How can a small helical protein cover a surface rich in aromatic and aliphatic side chains while also satisfying the charges and backbone groups scattered among them? That is the problem posed by this largely helical site on a DUF393 domain-containing protein from Halobacteriales. All structures and outcomes here are computed, by predicting each complex and assessing its interface, and none is measured.

The target sequence is: MSDYPPRLVYDDECGFCTWCARVADDLGEFELVGFHELTPDQRARLPDDYETCAHLLTDDAVYDCGEAMEQAIARIHPAFDAAVEVLREVPGYPSLREKLYRWGADRRDWWGKIVRCDPPATD

The starting design, a minibinder of 72 residues, is: GPPSRATRRVRRLAAEATRRLREAAENPDDPDENAEEIHRFLKELVRFVDENPDDPEAAALAVVNMPLHLQA

Predicted starting complex, target first:
């Protein structure tokens, strides 16, 4: 496998986050990287507060938080990529996306009580 | 004009997924089963979009509804 599959960086102690990552990989083609699996090179590309959200690492870019979610969805299907491009032209969309993402991500432990997979990093 | 048949189907499927999430939040009996049910639904949503490539409104509606179910 080349470096080409985007790397979806997720909280591997969180059952909800683990479920989200596995669903994304099932629907699309991602390499899943838990926070505890980050190599030094991968970690160097992430912001200092990387544990607060998911990230998408490609060869050319790093997407964080709501933009990572958006770009992961865009890579699931070409029709989704086209829809995301249109949505990004709507005034106020990026701000709303990040606010909604932040709301959900801050409650990820609570979401794990209703939807989860076994996280690889818990013991 | 009126929404296409595909768009109405996506809207109905998205509404059902939202109801399932809401019900799971009120009665968190089995988070693994809830996760499996929603995953299956999202997979069906993607398959439906793939089978209807000439309906960009359905794809846009699916994209808007996926963040609700794919928060990380």
């Amino acid at each position: 496998m080349s470096d080409y599959p985007p790397r979806l960086v997720y909280d591997d102690e969180c059952g909800f986050c683990t479920w989200c990552a596995r669903v994304a990989d099932d629907l699309g083609e991602f390499e899943l990287v838990g926070f505890h699996e980050l190599t030094p090179d991968q970690r160097a590309r992430l912001p200092d507060d990387y544990e607060t959200c998911a990230h998408l690492l490609t060869d050319d870019a790093v997407y964080d938080c709501g933009e990572a979610m958006e770009q992961a969805i865009a890579r699931i299907h070409p029709a989704f990529d086209a829809a995301v491009e249109v949505l990004r032209e709507v005034p106020g969309y990026p701000s709303l996306r990040e606010k909604l993402y932040r709301w959900g991500a801050d409650r990820r432990d609570w979401w794990g009580k209703i939807v989860r997979c076994d996280p690889p990093a818990t013991d | 004009g009126p929404p296409s048949r595909a768009t109405r189907r996506v809207r109905r499927l998205a509404a059902e997924a939202t109801r399932r999430l809401r019900e799971a939040a009120e009665n968190p009996d089995d988070p693994d089963e809830n996760a499996e049910e929603i995953h299956r639904f999202l997979k069906e949503l993607v398959r439906f979009v793939d089978e209807n490539p000439d309906d960009p409104e359905a794809a846009a509606l699916a994209v808007v509804n996926m963040p609700l179910h794919l928060q990380a």

The binder's second helix runs from target Ile114 and Trp19, past Asp26, to His77 and Phe80. Its third helix lies against target Ile73 and Phe80, and its tail reaches target Phe16. Each variant makes one mutation in the binder and is compared with the best design so far, from which it is made.

Changing alanine 25 to leucine, in the first helix, leaves predicted affinity about the same. The alanine only grazes target Ile114, whereas leucine rests against Trp110, Trp111 and Ile114. Binder Val63 meanwhile loses contact with target Ile73, which may offset the gain. Ala25 stays.

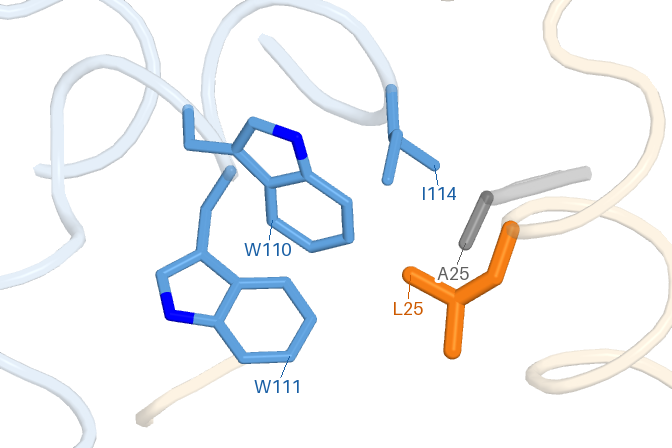
Alanine 25 to leucine, with the old side chain in gray, the new one in orange, and target Trp110, Trp111 and Ile114 in blue. The close-ups each come from a single predicted structure, whose polar contacts are dashed; the text counts only contacts that most of the models share.

Mutating proline 67 to glutamine, in the third helix, is predicted to strengthen binding greatly. Proline has no consistent partner, but glutamine touches target Ile73 and hydrogen bonds to Tyr93. Binder Leu70 also gains target Cys20 and Met69, and binder Leu21 gains target Trp111. Proline lacks the amide hydrogen that a helical backbone uses, so replacing it may let this whole segment settle. Gln67 is carried forward.

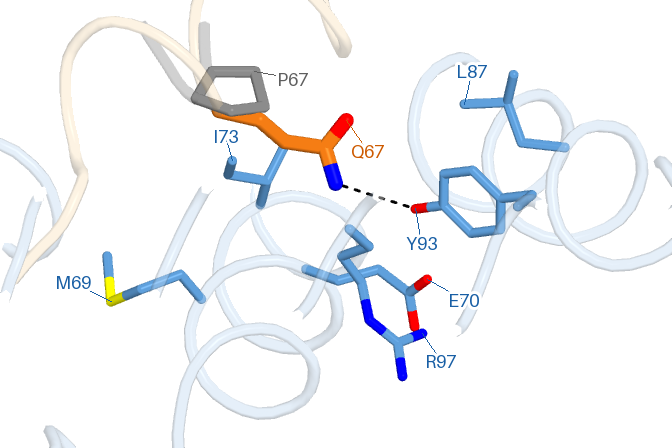
Proline 67 to glutamine, with target residues including Met69, Ile73 and Tyr93.

With valine 49 changed to serine, in the second helix, the variant ranks about level. Serine keeps the contact with target Phe80 and adds His77, although binder Asp50 no longer rests against that histidine. A small polar group seems tolerable here, but Val49 remains.

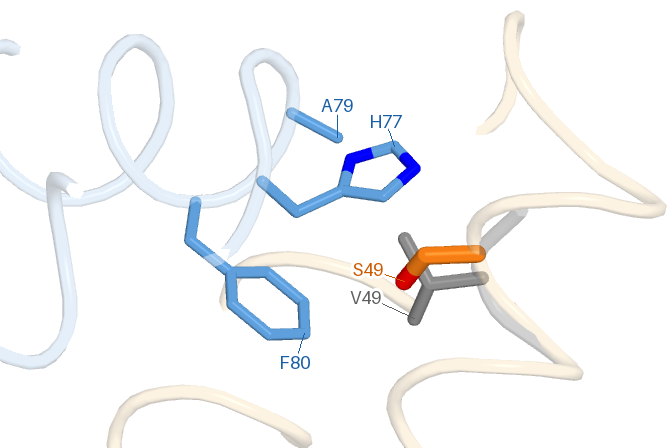
Valine 49 to serine, beside target His77, Ala79 and Phe80.

Turning glutamine 67 to glutamate makes the design about as likely to bind, by the model. The similarly shaped glutamate retains target Ile73 and the hydrogen bond to Tyr93, and now also lies against that tyrosine. Its negative charge sits near target Glu70, so repulsion may cancel any benefit. Gln67 stays.

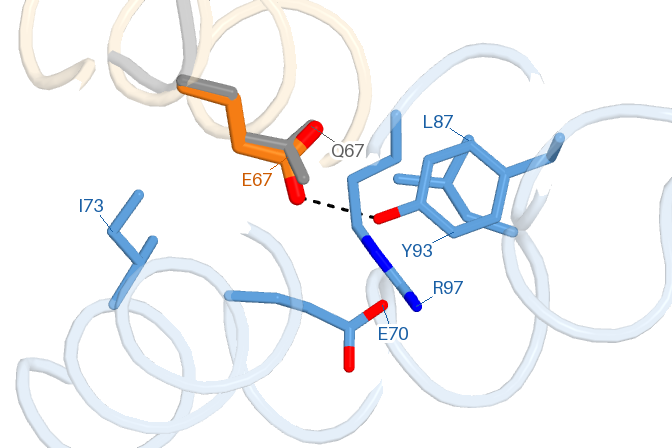
Glutamine 67 to glutamate, with target residues including Glu70, Ile73 and Tyr93.

The mutation of lysine 43 to methionine, in the second helix, has little effect on predicted binding. The salt bridge to target Asp26 disappears, while contact with Leu27 survives. Ion pairs must repay the cost of shedding water, which may explain why this one seems worth little. Lys43 is retained.

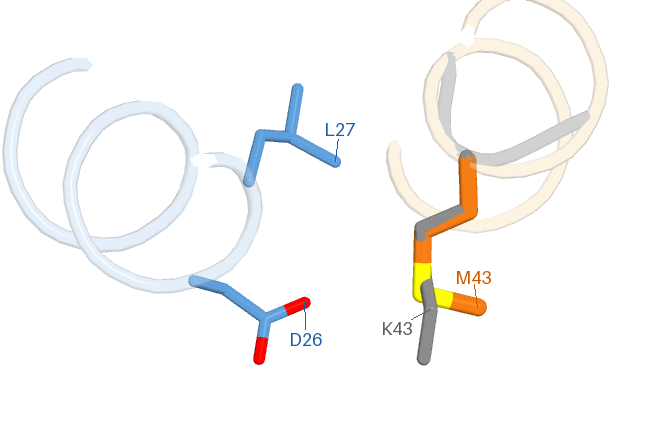
Lysine 43 to methionine, next to target Asp26 and Leu27.

In the tail, changing glutamine 71 to valine leaves the ranking much as it is. Both residues touch target Gly104 and form a backbone hydrogen bond with Ala105, a bond that needs no particular side chain. Valine adds target Phe16, but binder Leu21 and Gln67 lose nonpolar contacts. The mutation is not kept.

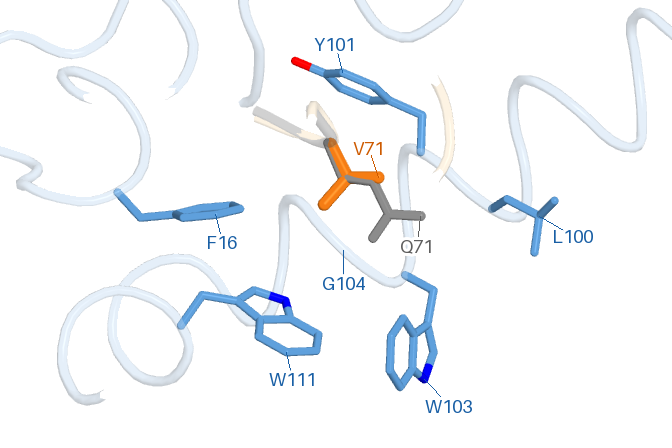
Glutamine 71 to valine, among target residues including Phe16, Leu100 and Gly104.

On changing valine 64 to phenylalanine, in the third helix, predicted affinity holds roughly steady. Valine touches target Leu87, while the larger ring finds no lasting partner. Extra hydrophobic bulk does not automatically become interface, and Val64 stays.

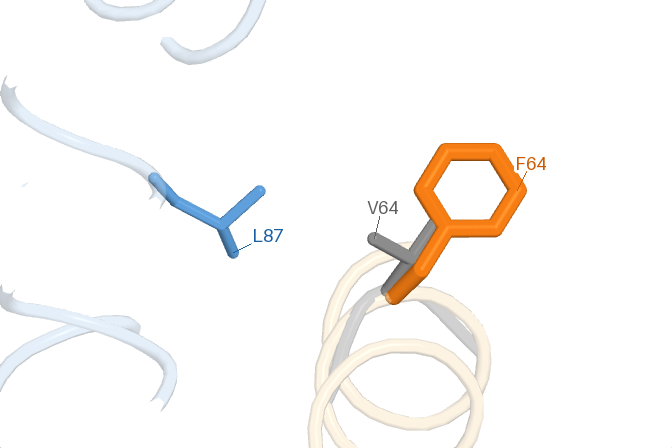
Valine 64 to phenylalanine, shown with target Leu87.

When the second helix carries isoleucine 38 to methionine, the modelled interface improves. Both side chains lie against target Trp19, but binder Leu42 now joins in on that ring, and binder Gln71 reaches target Phe16. Binder Leu21 loses target Trp111. Methionine is unbranched and flexible, so it may allow a closer fit around the indole. The best design so far now carries Met38 and Gln67.

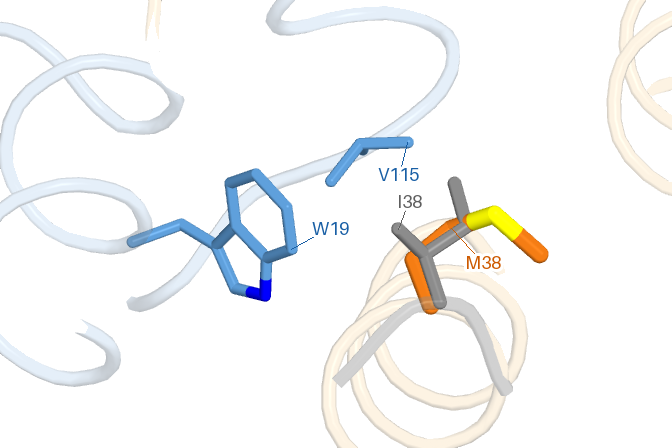
Isoleucine 38 to methionine, beside target Trp19 and Val115.

Mutating histidine 69 to leucine, at the end of the third helix, is predicted to leave binding about unchanged. Either residue only brushes target Phe16, Trp19 and Cys20, so the more hydrophobic one probably has little to bury. His69 remains.

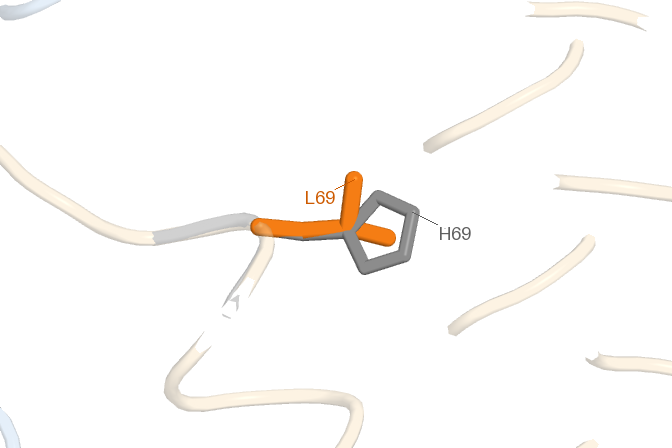
Histidine 69 to leucine, with no target residue near enough to draw.

Changing alanine 35 to arginine, in the second helix, is predicted to weaken binding. Arginine preserves the contact and backbone hydrogen bond with target Trp19 and adds Cys117. The tail, however, rearranges: despite some new contacts, binder Leu70 loses target Met69 and binder Gln71 loses its backbone bond to target Ala105. A bulky residue here may shift how the binder sits. Ala35 stays.

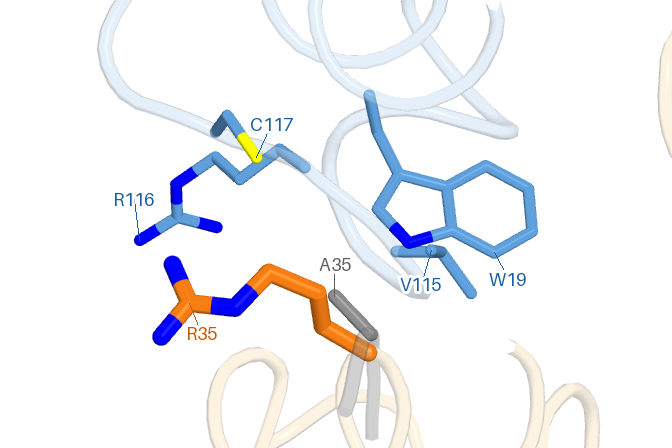
Alanine 35 to arginine, with target Trp19, Val115, Arg116 and Cys117.

The variant with leucine 68 changed to isoleucine, in the third helix, ranks about the same. Both isomers scarcely reach target Leu100, and binder Gln71 trades a hydrogen bond to that residue's backbone for one to target Gly104. The exchange appears even, and Leu68 is retained.

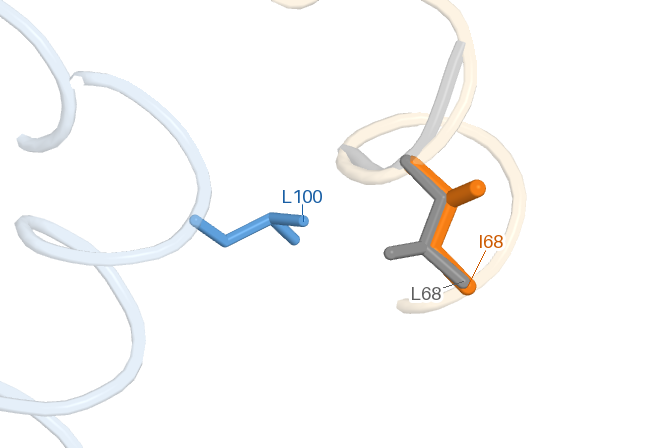
Leucine 68 to isoleucine, near target Leu100.

Taking aspartate 50 to alanine, in the second helix, hardly moves predicted affinity. Alanine still touches target His77 but cannot keep the hydrogen bond. Either that bond contributes little, or a new contact between binder Val63 and target Val84 compensates. Asp50 stays.

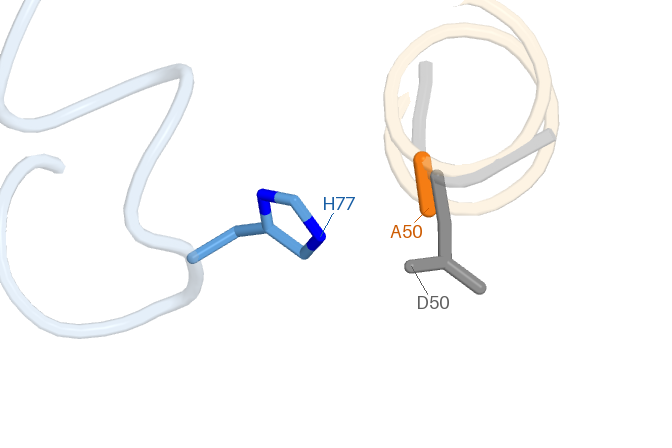
Aspartate 50 to alanine, beside target His77.

With valine 63 mutated to serine, in the third helix, the design is less likely to bind, by the model. Valine spans target Ile73 and Phe80, while serine keeps only Phe80, and the tail loses its links to target Met69 and Ala105. A hydroxyl is probably a poor match for such nonpolar neighbors. Val63 remains.

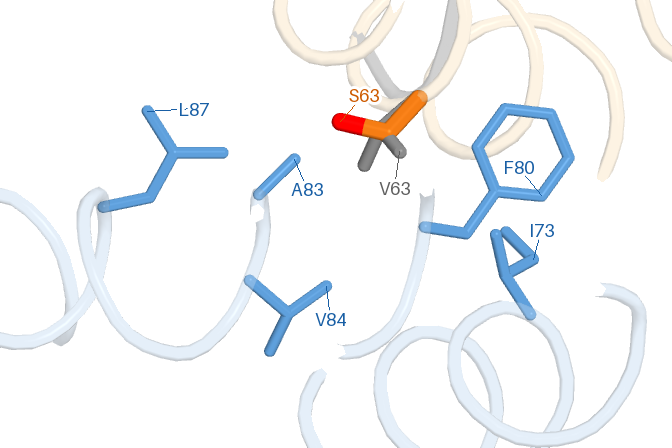
Valine 63 to serine, among target Ile73, Phe80, Ala83, Val84 and Leu87.

At the binder's C terminus, changing alanine 72 to glutamate makes predicted affinity fall sharply. Alanine nestles against target Phe16, Cys17 and Ala105. Glutamate gives up Ala105, reaches Cys20 and forms a salt bridge with Arg108. Next door, binder Gln71 loses its hydrogen bonds to the backbone of target Leu100 and Ala105, and binder Leu70 leaves target Met69. Accommodating the longer, charged side chain seems to cost more than the ion pair returns. Ala72 stays.

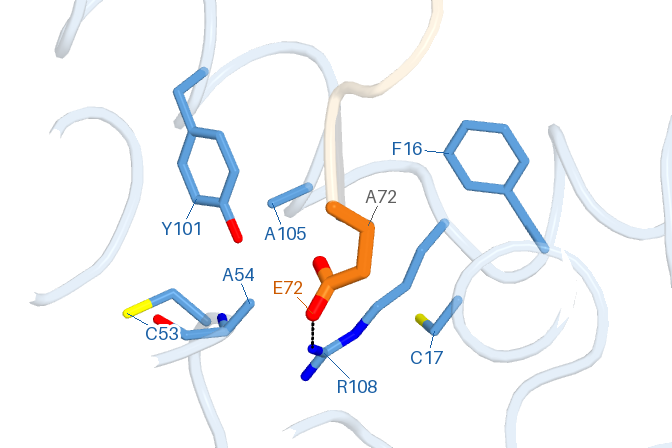
Alanine 72 to glutamate, with target residues including Phe16, Cys17, Ala105 and Arg108.

Mutating proline 31 to arginine, at the start of the second helix, gives a variant that ranks lower. Arginine keeps target Ile114 and Arg116 and adds Lys113, but brings a positive charge close to that of Arg116. The tail again loses target Met69 and Ala105. Repulsion is a plausible cause, as is losing the rigidity of proline, which suits a helix's first turn. Pro31 is retained.

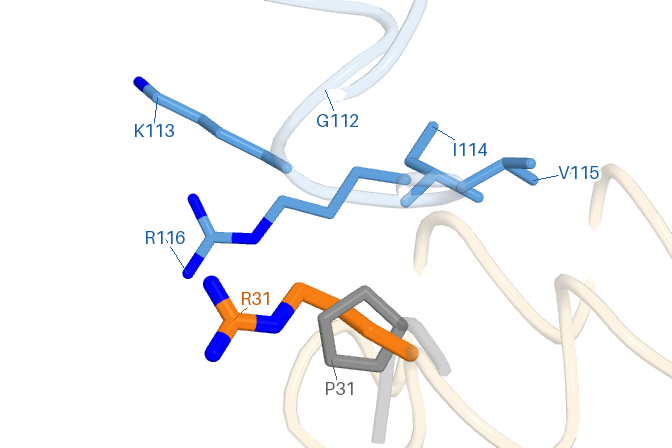
Proline 31 to arginine, along the target segment from Gly112 to Arg116.

Changing glutamine 67 to glutamate, now alongside Met38, again leaves predicted binding about level. The hydrogen bond to target Tyr93 persists, and added contact with Ile73 and Tyr93 comes with a like charge near Glu70. The same balance seems to apply, and Gln67 stays.

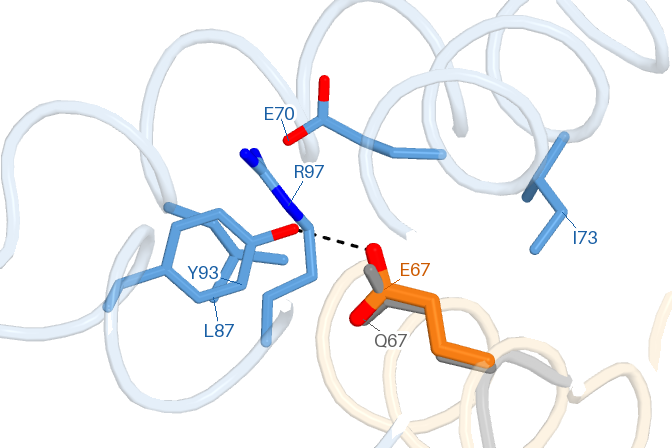
Glutamine 67 to glutamate, shown with target Glu70, Ile73, Leu87, Tyr93 and Arg97.

On mutating leucine 42 to tyrosine, in the second helix, the modelled interface deteriorates. Tyrosine keeps target Trp19 and adds Val23, and other contacts appear elsewhere. Yet binder Leu70 loses target Met69, and binder Gln71 loses target Phe16 and Ala105. The large ring may crowd the space that the tail needs. Leu42 remains.

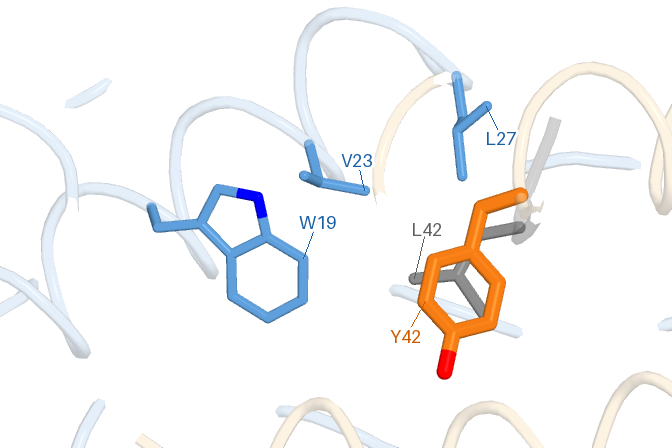
Leucine 42 to tyrosine, beside target Trp19, Val23 and Leu27.

With phenylalanine 48 changed to isoleucine, in the second helix, predicted affinity rises. Neither residue holds a contact with the target, and the only gain is between binder Pro31 and target Val115. The contacts do not really explain this result, though altered packing within the binder might. Ile48 is carried forward.

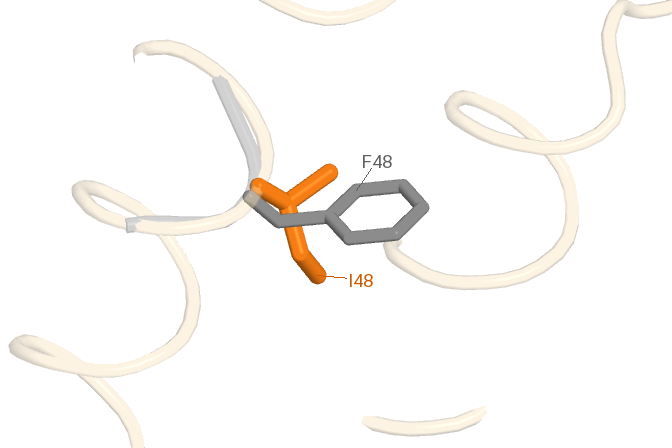
Phenylalanine 48 to isoleucine, with no target residue close enough to appear.

Mutating alanine 35 to isoleucine is predicted to weaken binding. Isoleucine touches target Arg116 but gives up both the contact and the backbone hydrogen bond with Trp19, while binder Pro31 loses target Ile114 and Val115. Since arginine also fares worse here, size is the likeliest common factor. Ala35 stays.

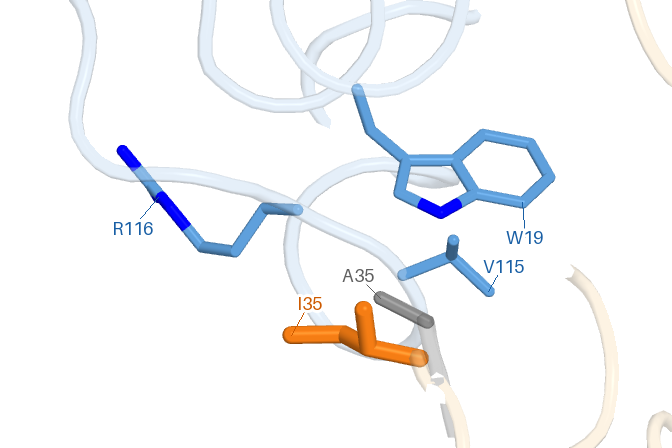
Alanine 35 to isoleucine, with target Trp19, Val115 and Arg116.

The best design overall combines proline 67 to glutamine, isoleucine 38 to methionine and phenylalanine 48 to isoleucine. It ranks far higher than the start, and its interface is predicted with confidence.

Its sequence is: GPPSRATRRVRRLAAEATRRLREAAENPDDPDENAEEMHRFLKELVRIVDENPDDPEAAALAVVNMQLHLQA

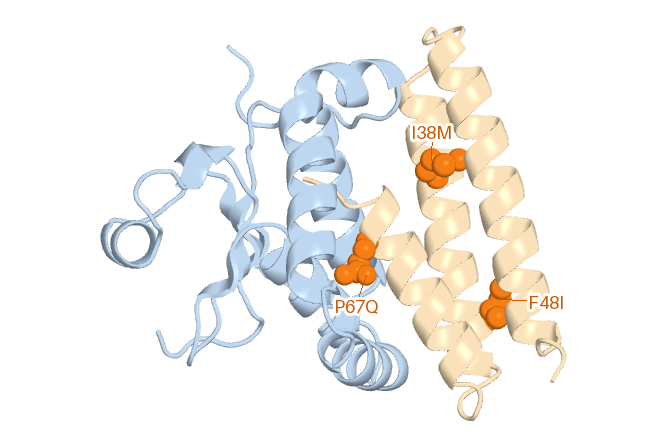
The whole final complex, with the target in pale blue, the binder in pale orange and the side chains that differ from the start as orange spheres.

The predictions favor a binder that fits moderately sized nonpolar side chains around the target's aromatic rings. At target Trp19, that means a small Ala35, a flexible Met38 and leucine rather than tyrosine at binder position 42. At target Ile73 and Phe80, it means a hydrophobic Val63, with binder Val46 and Met66 covering the same patch. Binder position 67 does best with a helix-compatible residue that can hydrogen bond to target Tyr93, whether glutamine or glutamate. Away from the interface, isoleucine is preferred to phenylalanine at binder position 48.

The predictions also favor a closely seated tail, with a small Ala72, binder Leu70 against target Met69, and the backbone of binder residue 71 bonded to target Ala105. Most lower-ranking variants lose those last two links. The side-chain polar bonds of binder Lys43 and Asp50, by contrast, each appear dispensable. The choices to avoid in the binder, by the model, are proline at 67, bulk at 35, tyrosine at 42, serine at 63, arginine at 31 beside target Arg116, and especially glutamate at 72, even though it offers a salt bridge.